Student: One glutamate stands out on this target: it sits on a helix and meets a lysine, an arginine and an isoleucine of the binder all at once. The target is a DUF1801 domain-containing protein from the Terrabacteria group, and the binder is a nanobody. Here are the two starting chains.
Target sequence: MAGGKPAVTPEHILTGHTPEIVDLANQLRGLVRAAAAELAETAYPVWHAIGYRHPAAGYVCGIFPYADHLKVYFEHGRFLPDPAGVLEGDGQQTRYVRIQDEDELAAKAPALADLVTAGIGFKN
Starting nanobody: QVQLVESGGGLVQAGGSLRLSCGASGTIFSISIVGWYRQASGKQRELVASILATGATYYADSVKGRFTISRDNAKNTVYLQMNSLKPEDTAVYYCKARVRTGGPSEKYWGQGTQVTVSS

Folding the sequences together gives this model.
């Protein structure tokens, strides 16, 4: 049988993670979709991530689950407004928001929604 | 001391509707994340729907389009409207919330309410 690949889903990316990480990831998926319903959600098994692409703006952000936290990476994060100071990292253009538990999700959710919107608007 | 109280469960025929409520009692400063979970007999508890303080919602694929989560901040109450119920929706439904009462926020679970959907 020539190698057909099974479809990879966000649920496949989350397989093997703790229930707490799975729940946080799914809540983050809801947050991203609420901020911008037009984003296309795709599982990226090589990155071990759930990524979001805008039809006009291209790749915007992704949810990266780890053993005890998640990072939401923003493709152009260095250039996005961050008045709440939630972006971290030293990448050439990427930045991320760390979410370790529901408290951090609750505290950072408004800033995350703003960053998704700003990421779509970024054209440079 | 905070307590979460679910209500609205019961027995319903397939295709019917129920509205679950989750109310917080006690002195509270804020409620941030609320989720509805369900546990069918012999299965793991699963997140069915959640709502953030921003209003952002999540739904499991098995209930999307049939269930709606909402919150009434004036009443400190969260609702789960369940339409087009199926026998596979039969489970004990729990609400979970993170609540701040003046110190760090803490996670609370309700006692659960039984939903039984007959064919």
């Amino acid at each position: 049988m020539a190698g057909g690949k099974p479809a990879v889903t966000p649920e496949h990316i989350l397989t093997g993670h703790t229930p707490e990480i799975v729940d946080l990831a799914n809540q983050l998926r809801g947050l991203v979709r609420a901020a911008a319903a037009e984003l296309a959600e795709t599982a990226y098994p090589v990155w071990h991530a759930i990524g979001y692409r805008h039809p006009a703006a291209g790749y915007v952000c992704g949810i990266f689950p780890y053993a005890d936290h998640l990072k939401v990476y923003f493709e152009h994060g260095r250039f996005l407004p961050d008045p709440a100071g939630v972006l971290e990292g030293d990448g050439q253009q990427t930045r991320y928001v760390r979410i370790q538990d529901e408290d951090e999700l609750a505290a950072k959710a408004p800033a995350l929604a703003d960053l998704v919107t700003a990421g779509i608007g970024f054209k440079n | 001391q905070v307590q979460l109280v679910e209500s609205g469960g019961g027995l319903v025929q397939a295709g019917g509707s129920l509205r679950l409520s989750c109310g917080a009692s006690g002195t509270i400063f804020s409620i941030s994340i609320v989720g509805w979970y369900r546990q069918a007999s012999g299965k793991q508890r699963e997140l069915v729907a959640s709502i953030l303080a921003t209003g952002a919602t999540y739904y499991a694929d098995s209930v999307k389009g049939r269930f709606t989560i909402s919150r009434d901040n004036a009443k400190n109450t969260v609702y789960l409207q369940m339409n087009s119920l199926k026998p596979e929706d039969t489970a004990v439904y729990y609400c979970k919330a993170r609540v701040r009462t003046g110190g760090p926020s803490e996670k609370y679970w309700g006692q659960g309410t039984q939903v039984t959907v007959s064919s």
Which residue is that glutamate, and what surrounds it?

Tutor: It is the target's E102. Numbering simply runs along each chain as shown. Beside it are D103, also acidic, and the nonpolar L105 and A106. A109 and P110 follow, and a neighboring helix offers N26, Q27, G30 and L31. In the binder, K96 and R98 of CDR3 form salt bridges with E102, while I33 of CDR1 packs against it. Structures and outcomes alike are computed: every effect on binding here comes from an interface score, and none from an experiment.

Student: Take Y58L first. Y58 is in CDR2 and its ring lies against the target's N26. What does leucine do there?

Tutor: The variant is far inferior by the score, so the starting design remains the parent. The model no longer settles on a reliable placement, so no new contacts can be read. Leucine is nonpolar but lacks an aromatic ring, and that loss probably matters beside N26.

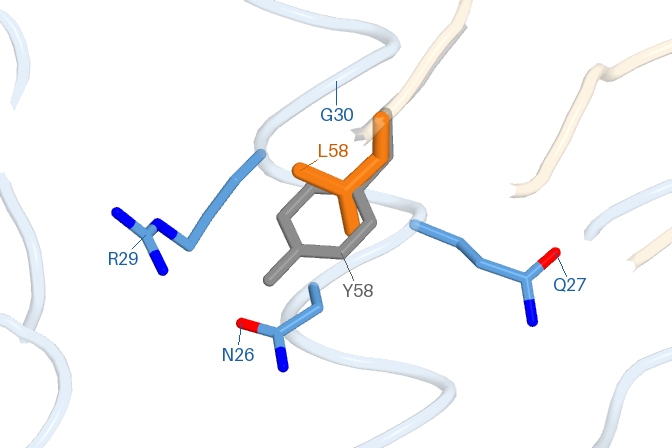
Close-up of Y58L, with the old side chain in gray, the new one in orange, and the target's N26, Q27, R29 and G30 in blue. Only one of the repeated predictions is pictured each time, with dashes for its possible hydrogen bonds; the text counts only contacts that most of the models share.

Student: Now R98L, in CDR3. R98 packs on E102 and forms salt bridges with both E102 and D103. What happens when that charge goes?

Tutor: The change is favored by the calculation, and the variant becomes the parent. L98 packs on E102 and D103, although the salt bridges go and the binder's S105 loses its hydrogen bond to D103. One plausible reason is that leucine has no charge to strip of water on binding, while K96 still answers E102.

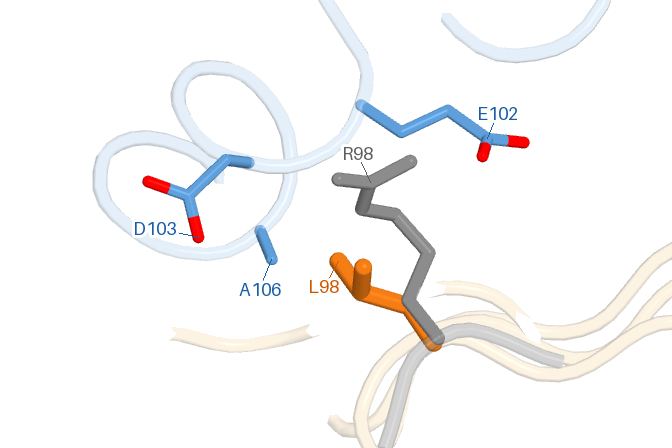
Close-up of R98L, with the target's E102, D103 and A106.

Student: The next variant carries two changes, I33M and S50L. I33 packs on E102, L105 and A106; S50, in CDR2, makes only slight contact with the target's Q27. How does the pair fare?

Tutor: Together they are strongly disfavored by the calculation, and the R98L design stays the parent. The predicted complex is too uncertain to show where M33 or L50 goes. Both new side chains are larger or longer than the old ones and may fit poorly, but the pair can't tell us which one does the harm.

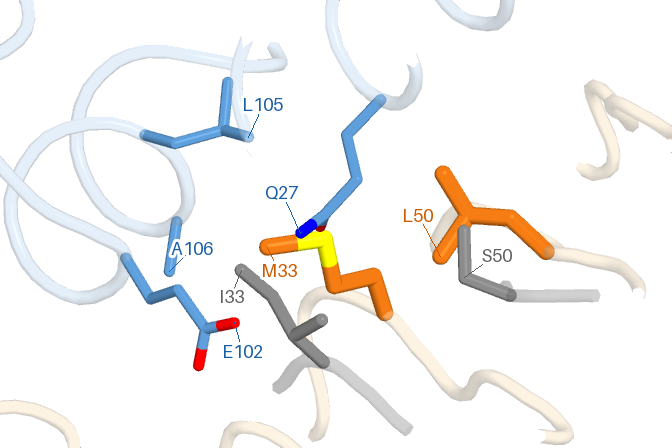
Close-up of I33M and S50L, with the target's Q27, E102, L105 and A106.

Student: What about A56M? A56 is a small CDR2 residue lightly touching G30, L31 and A34 of the target.

Tutor: By the score this variant is far inferior, and the parent is unchanged. No dependable pose emerges for M56. Methionine is nonpolar like alanine but much bulkier, so size is the likelier problem.

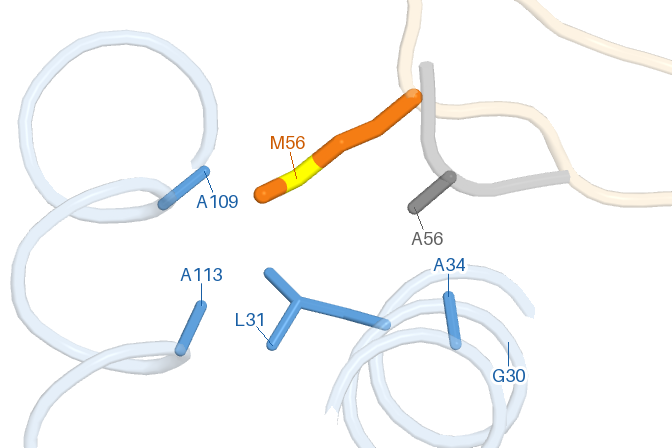
Close-up of A56M, with the target's G30, L31, A34, A109 and A113.

Student: Back to position 58, with Y58W. In the present parent, Y58 both packs on N26 and hydrogen-bonds to it. Does tryptophan keep enough of that?

Tutor: It is far superior by the score, and Y58W is carried forward. W58 still packs on N26 but without the hydrogen bond. Elsewhere, the binder's K64 no longer sits close to the target's R33, a pairing of like charges. The larger aromatic surface probably outweighs the lost hydrogen bond.

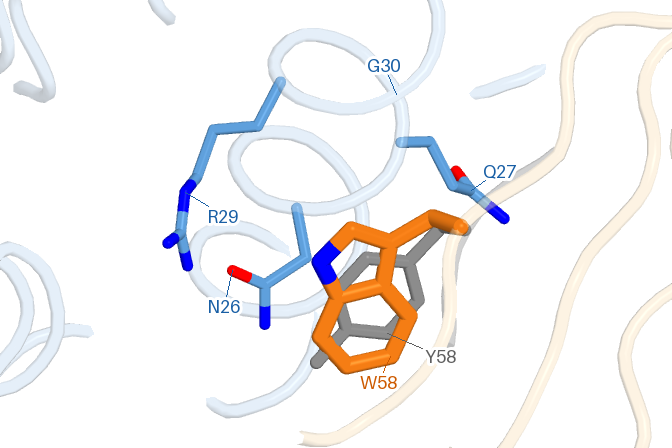
Close-up of Y58W, with the target's N26, Q27, R29 and G30.

Student: Then L52I with T57K, both in CDR2. L52 packs on the target's L31, and T57 just grazes G30. Isoleucine seems a close relative of leucine. Is it close enough?

Tutor: The pair is disfavored by a wide margin in the calculation, and the parent holds. I52 still packs on L31 and K57 still grazes G30, yet the binder as a whole shifts on the target. These contacts don't explain the size of the drop, and the two changes can't be separated.

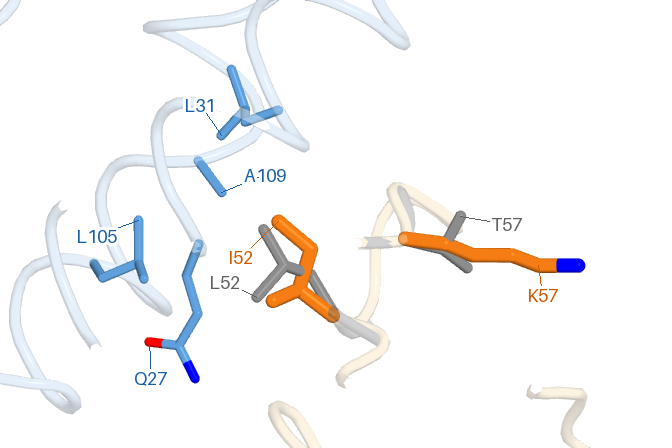
Close-up of L52I and T57K, with the target's Q27, L31, L105 and A109.

Student: Another pair: S32L in CDR1 and T54V in CDR2. S32 lightly touches A106, while T54 packs on A109 and P110. What does making both nonpolar do?

Tutor: The variant is superior by the score and takes over as the parent. L32 now packs on A106, V54 keeps its packing on A109 and P110, and S105 regains its hydrogen bond to D103. Nonpolar side chains suit this nonpolar stretch of the target, though how much each change contributes is unknown.

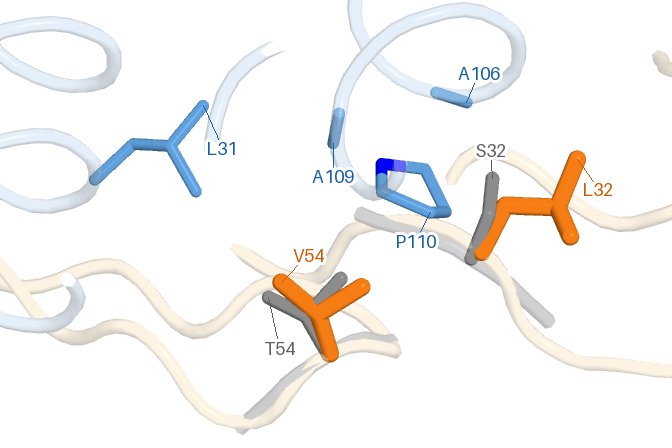
Close-up of S32L and T54V, with the target's L31, A106, A109 and P110.

Student: With that parent, S50 packs on Q27. What if S50N puts an amide opposite the target's amide?

Tutor: This one is inferior by the score, plainly though not drastically, so S50 stays. N50 packs on Q27 and gains a hydrogen bond to it. The contacts look richer, so they don't explain the loss; an added hydrogen bond is no guarantee of a better prediction.

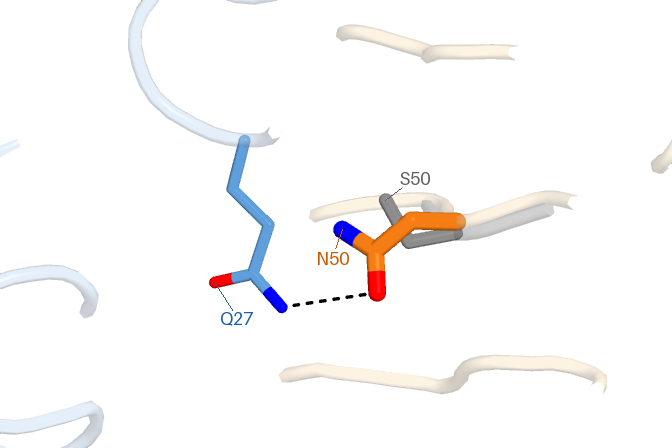
Close-up of S50N, with the target's Q27.

Student: Consider L52T and A56T together. In the parent, L52 packs on L31 and L105, and A56 also packs on L31. Can two threonines serve there?

Tutor: The calculation strongly disfavors them, and the parent stands. The binder's placement becomes unreliable, so neither threonine has contacts worth reading. Both changes bring a polar group toward leucines, a likely mismatch, but the blame can't be divided between them.

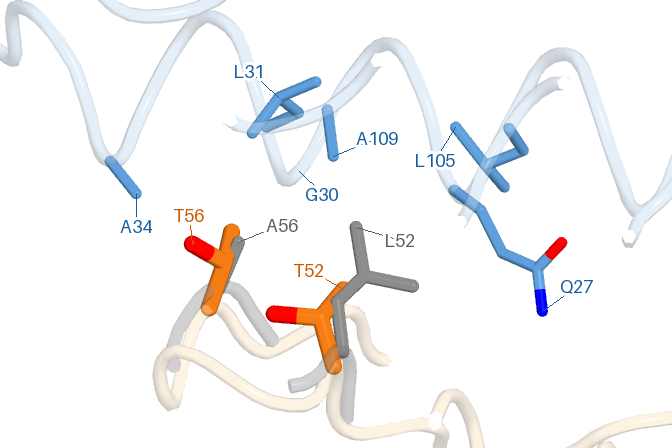
Close-up of L52T and A56T, the variant laid onto the earlier design's pose, with the target's Q27, G30, L31, A34, L105 and A109.

Student: L52R tests position 52 alone. L52 is packing on L31 and L105; what does a long, charged side chain do instead?

Tutor: Far inferior, by the score, and not carried forward. The prediction gives no trustworthy position for R52. Since this is a single change, the loss does belong to position 52: a positive charge is probably a poor replacement for a nonpolar side chain between two leucines.

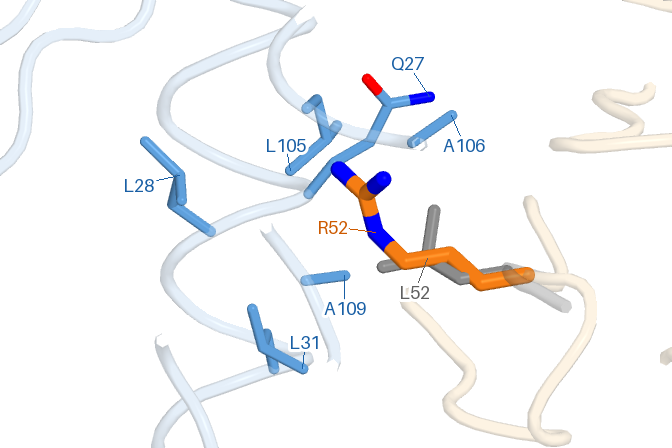
Close-up of L52R, the variant laid onto the earlier design's pose, with the target's Q27, L28, L31, L105, A106 and A109.

Student: Next, L32D with W58I. L32 packs on A106 and W58 on N26. One change adds a negative charge and the other removes an aromatic ring. What is the verdict?

Tutor: The two are heavily disfavored by the calculation, so L32 and W58 both remain. The modelled complex loses its definition, and no contacts can be assigned. Aspartate is a poor match for A106 and isoleucine lacks the ring, so either could contribute; this variant can't say how much.

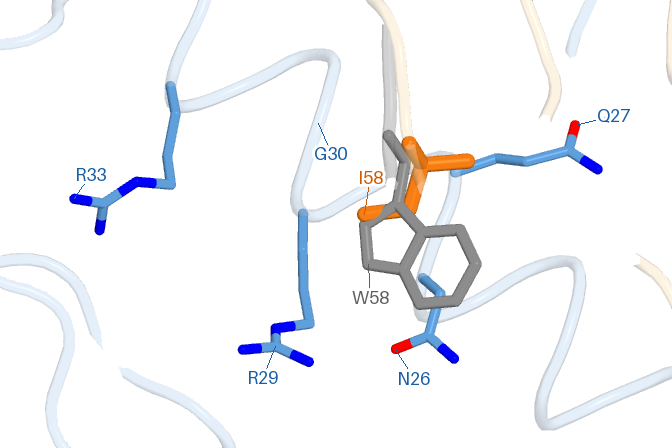
Close-up of W58I from the variant that also carries L32D, with the target's N26, Q27, R29, G30 and R33.

Student: W58H keeps a ring, but a smaller and more polar one. W58 packs on N26. Is any aromatic ring sufficient?

Tutor: Apparently not: the variant is far inferior by the score, and the parent is kept. H58 packs on N26, and its side chain hydrogen-bonds to N26's backbone. Histidine's smaller, more polar ring probably offers less nonpolar surface than tryptophan, and the hydrogen bond doesn't make up for it.

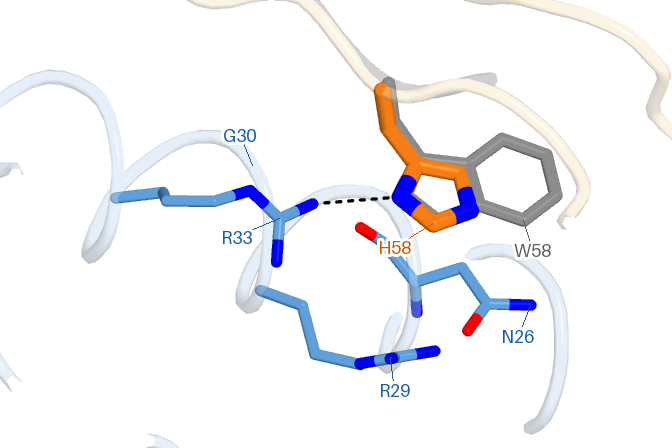
Close-up of W58H, with the target's N26, R29, G30 and R33.

Student: Now V54D. V54 packs on A109 and P110. How does an acid behave in its place?

Tutor: It is disfavored, and by a large margin, in the calculation; V54 is retained. D54 holds no lasting contact with the target, though the binder's Y37 now packs on D23. A charged side chain likely prefers water to the nonpolar A109 and P110.

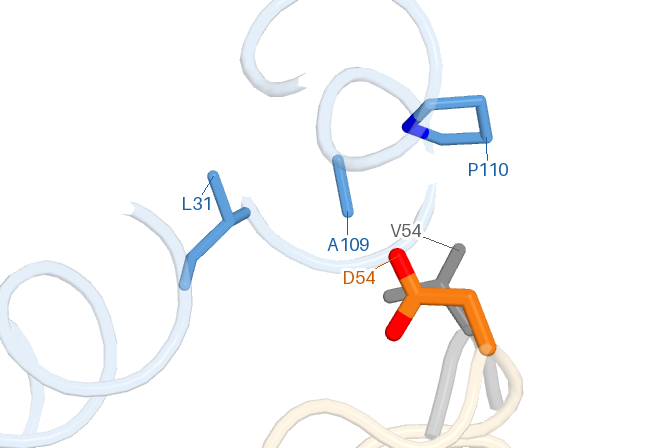
Close-up of V54D, with the target's L31, A109 and P110.

Student: L52S and T57Q come together. L52 packs on L31 and L105, while T57 hydrogen-bonds to the target's R33 through its own backbone. Could that backbone bond survive?

Tutor: We can't tell, because the predicted pose isn't reliable enough to follow it. The variant is far inferior by the score, and the parent remains. Serine is smaller and more polar than leucine, a likely handicap beside L31 and L105, but Q57 may also play a part.

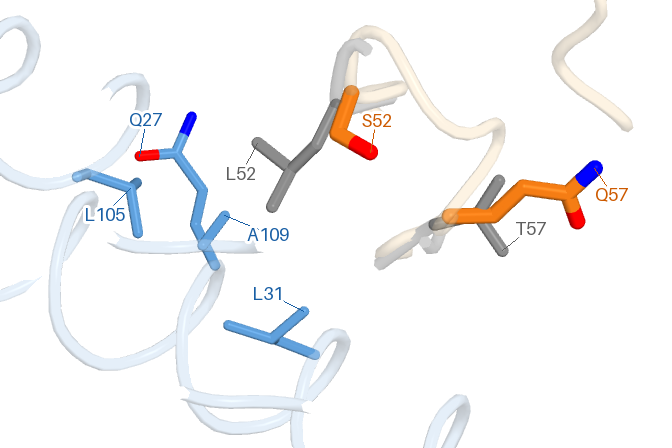
Close-up of L52S and T57Q, the variant laid onto the earlier design's pose, with the target's Q27, L31, L105 and A109.

Student: I33V is a very small trim. I33 packs on E102, L105 and A106. Does losing one carbon matter?

Tutor: In the calculation it matters a great deal: the variant is strongly disfavored, and I33 stays. V33 makes only faint contact with Q27, E102 and A106. The shorter side chain probably fills the space less well.

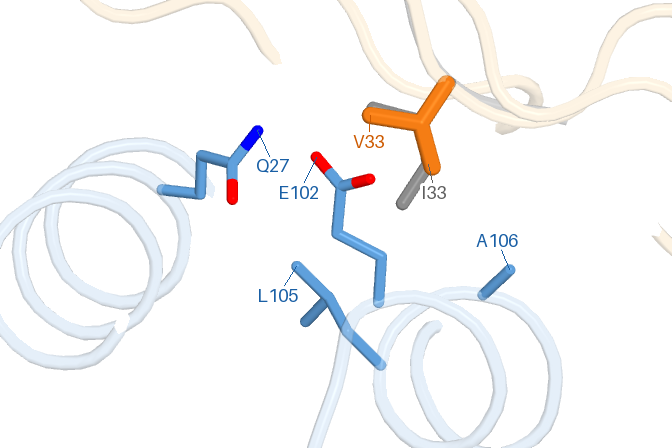
Close-up of I33V, with the target's Q27, E102, L105 and A106.

Student: Next is W58Q. W58 packs on N26, and glutamine could offer polar groups to a polar neighbor. Is that a fair exchange?

Tutor: Not by the score, which places it far inferior; the parent is unchanged. Q58 packs on both N26 and Q27, so contact persists. What is missing is the broad aromatic surface, the likeliest reason for the fall.

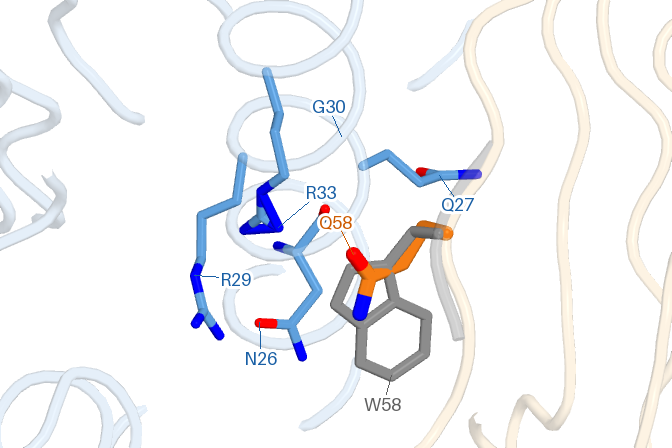
Close-up of W58Q, with the target's N26, Q27, R29, G30 and R33.

Student: And I33L? It has the same number of carbons as I33, which packs on E102, L105 and A106, but they branch differently.

Tutor: This variant is inferior by the score, a plain loss but a milder one than valine's, and I33 is kept. L33 packs on Q27 and E102 and no longer on L105 or A106. The binder's K107 gains a salt bridge with E102. Shape seems to matter here as well as size, and the new salt bridge doesn't compensate.

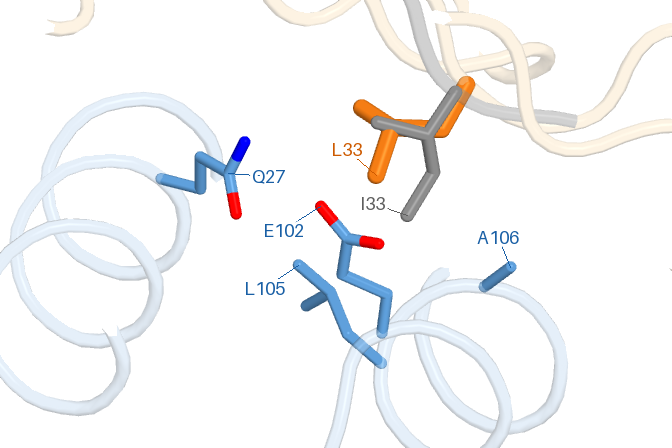
Close-up of I33L, with the target's Q27, E102, L105 and A106.

Student: So which design stands at the end?

Tutor: The parent that carries R98L, Y58W, S32L and T54V. It is computed to be far superior to the starting nanobody, with a confidently predicted interface. Whether it binds in reality is unknown.
Final nanobody: QVQLVESGGGLVQAGGSLRLSCGASGTIFSILIVGWYRQASGKQRELVASILAVGATWYADSVKGRFTISRDNAKNTVYLQMNSLKPEDTAVYYCKALVRTGGPSEKYWGQGTQVTVSS

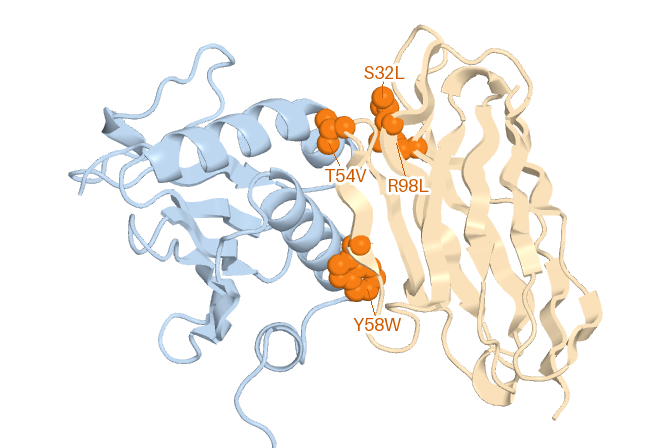
The whole final complex, with the target in pale blue, the binder in pale orange, and the side chains that differ from the start as orange spheres.

Student: What, then, does this target want from a binder?

Tutor: The predictions favor a nonpolar center with a few polar contacts at its edge. Position 58 wants a large aromatic side chain against N26: tryptophan is favored over tyrosine, while leucine, histidine and glutamine all fall far behind. Position 33 wants isoleucine against E102, L105 and A106, since even valine and leucine lose ground.

Position 52 favors leucine facing L31 and L105. Arginine fails there by itself; isoleucine, threonine and serine were tried only alongside other changes, so their verdicts are less certain. Position 56 favors small alanine over methionine. At 54, a nonpolar side chain suits A109 and P110, and aspartate doesn't. Leucine at 32 packs on A106, but its benefit is known only jointly with V54.

Near the acids, leucine at 98 is favored over arginine, while K96 keeps its salt bridge with E102 and S105 its hydrogen bond to D103. Neither K96 nor S105 is varied, so their importance is untested.

What should be avoided is charge at 52 or 54, bulk at 56, and the loss of the large aromatic at 58. Nor should hydrogen bonds simply be counted: N50 and H58 each show one to the target, and both variants are still disfavored.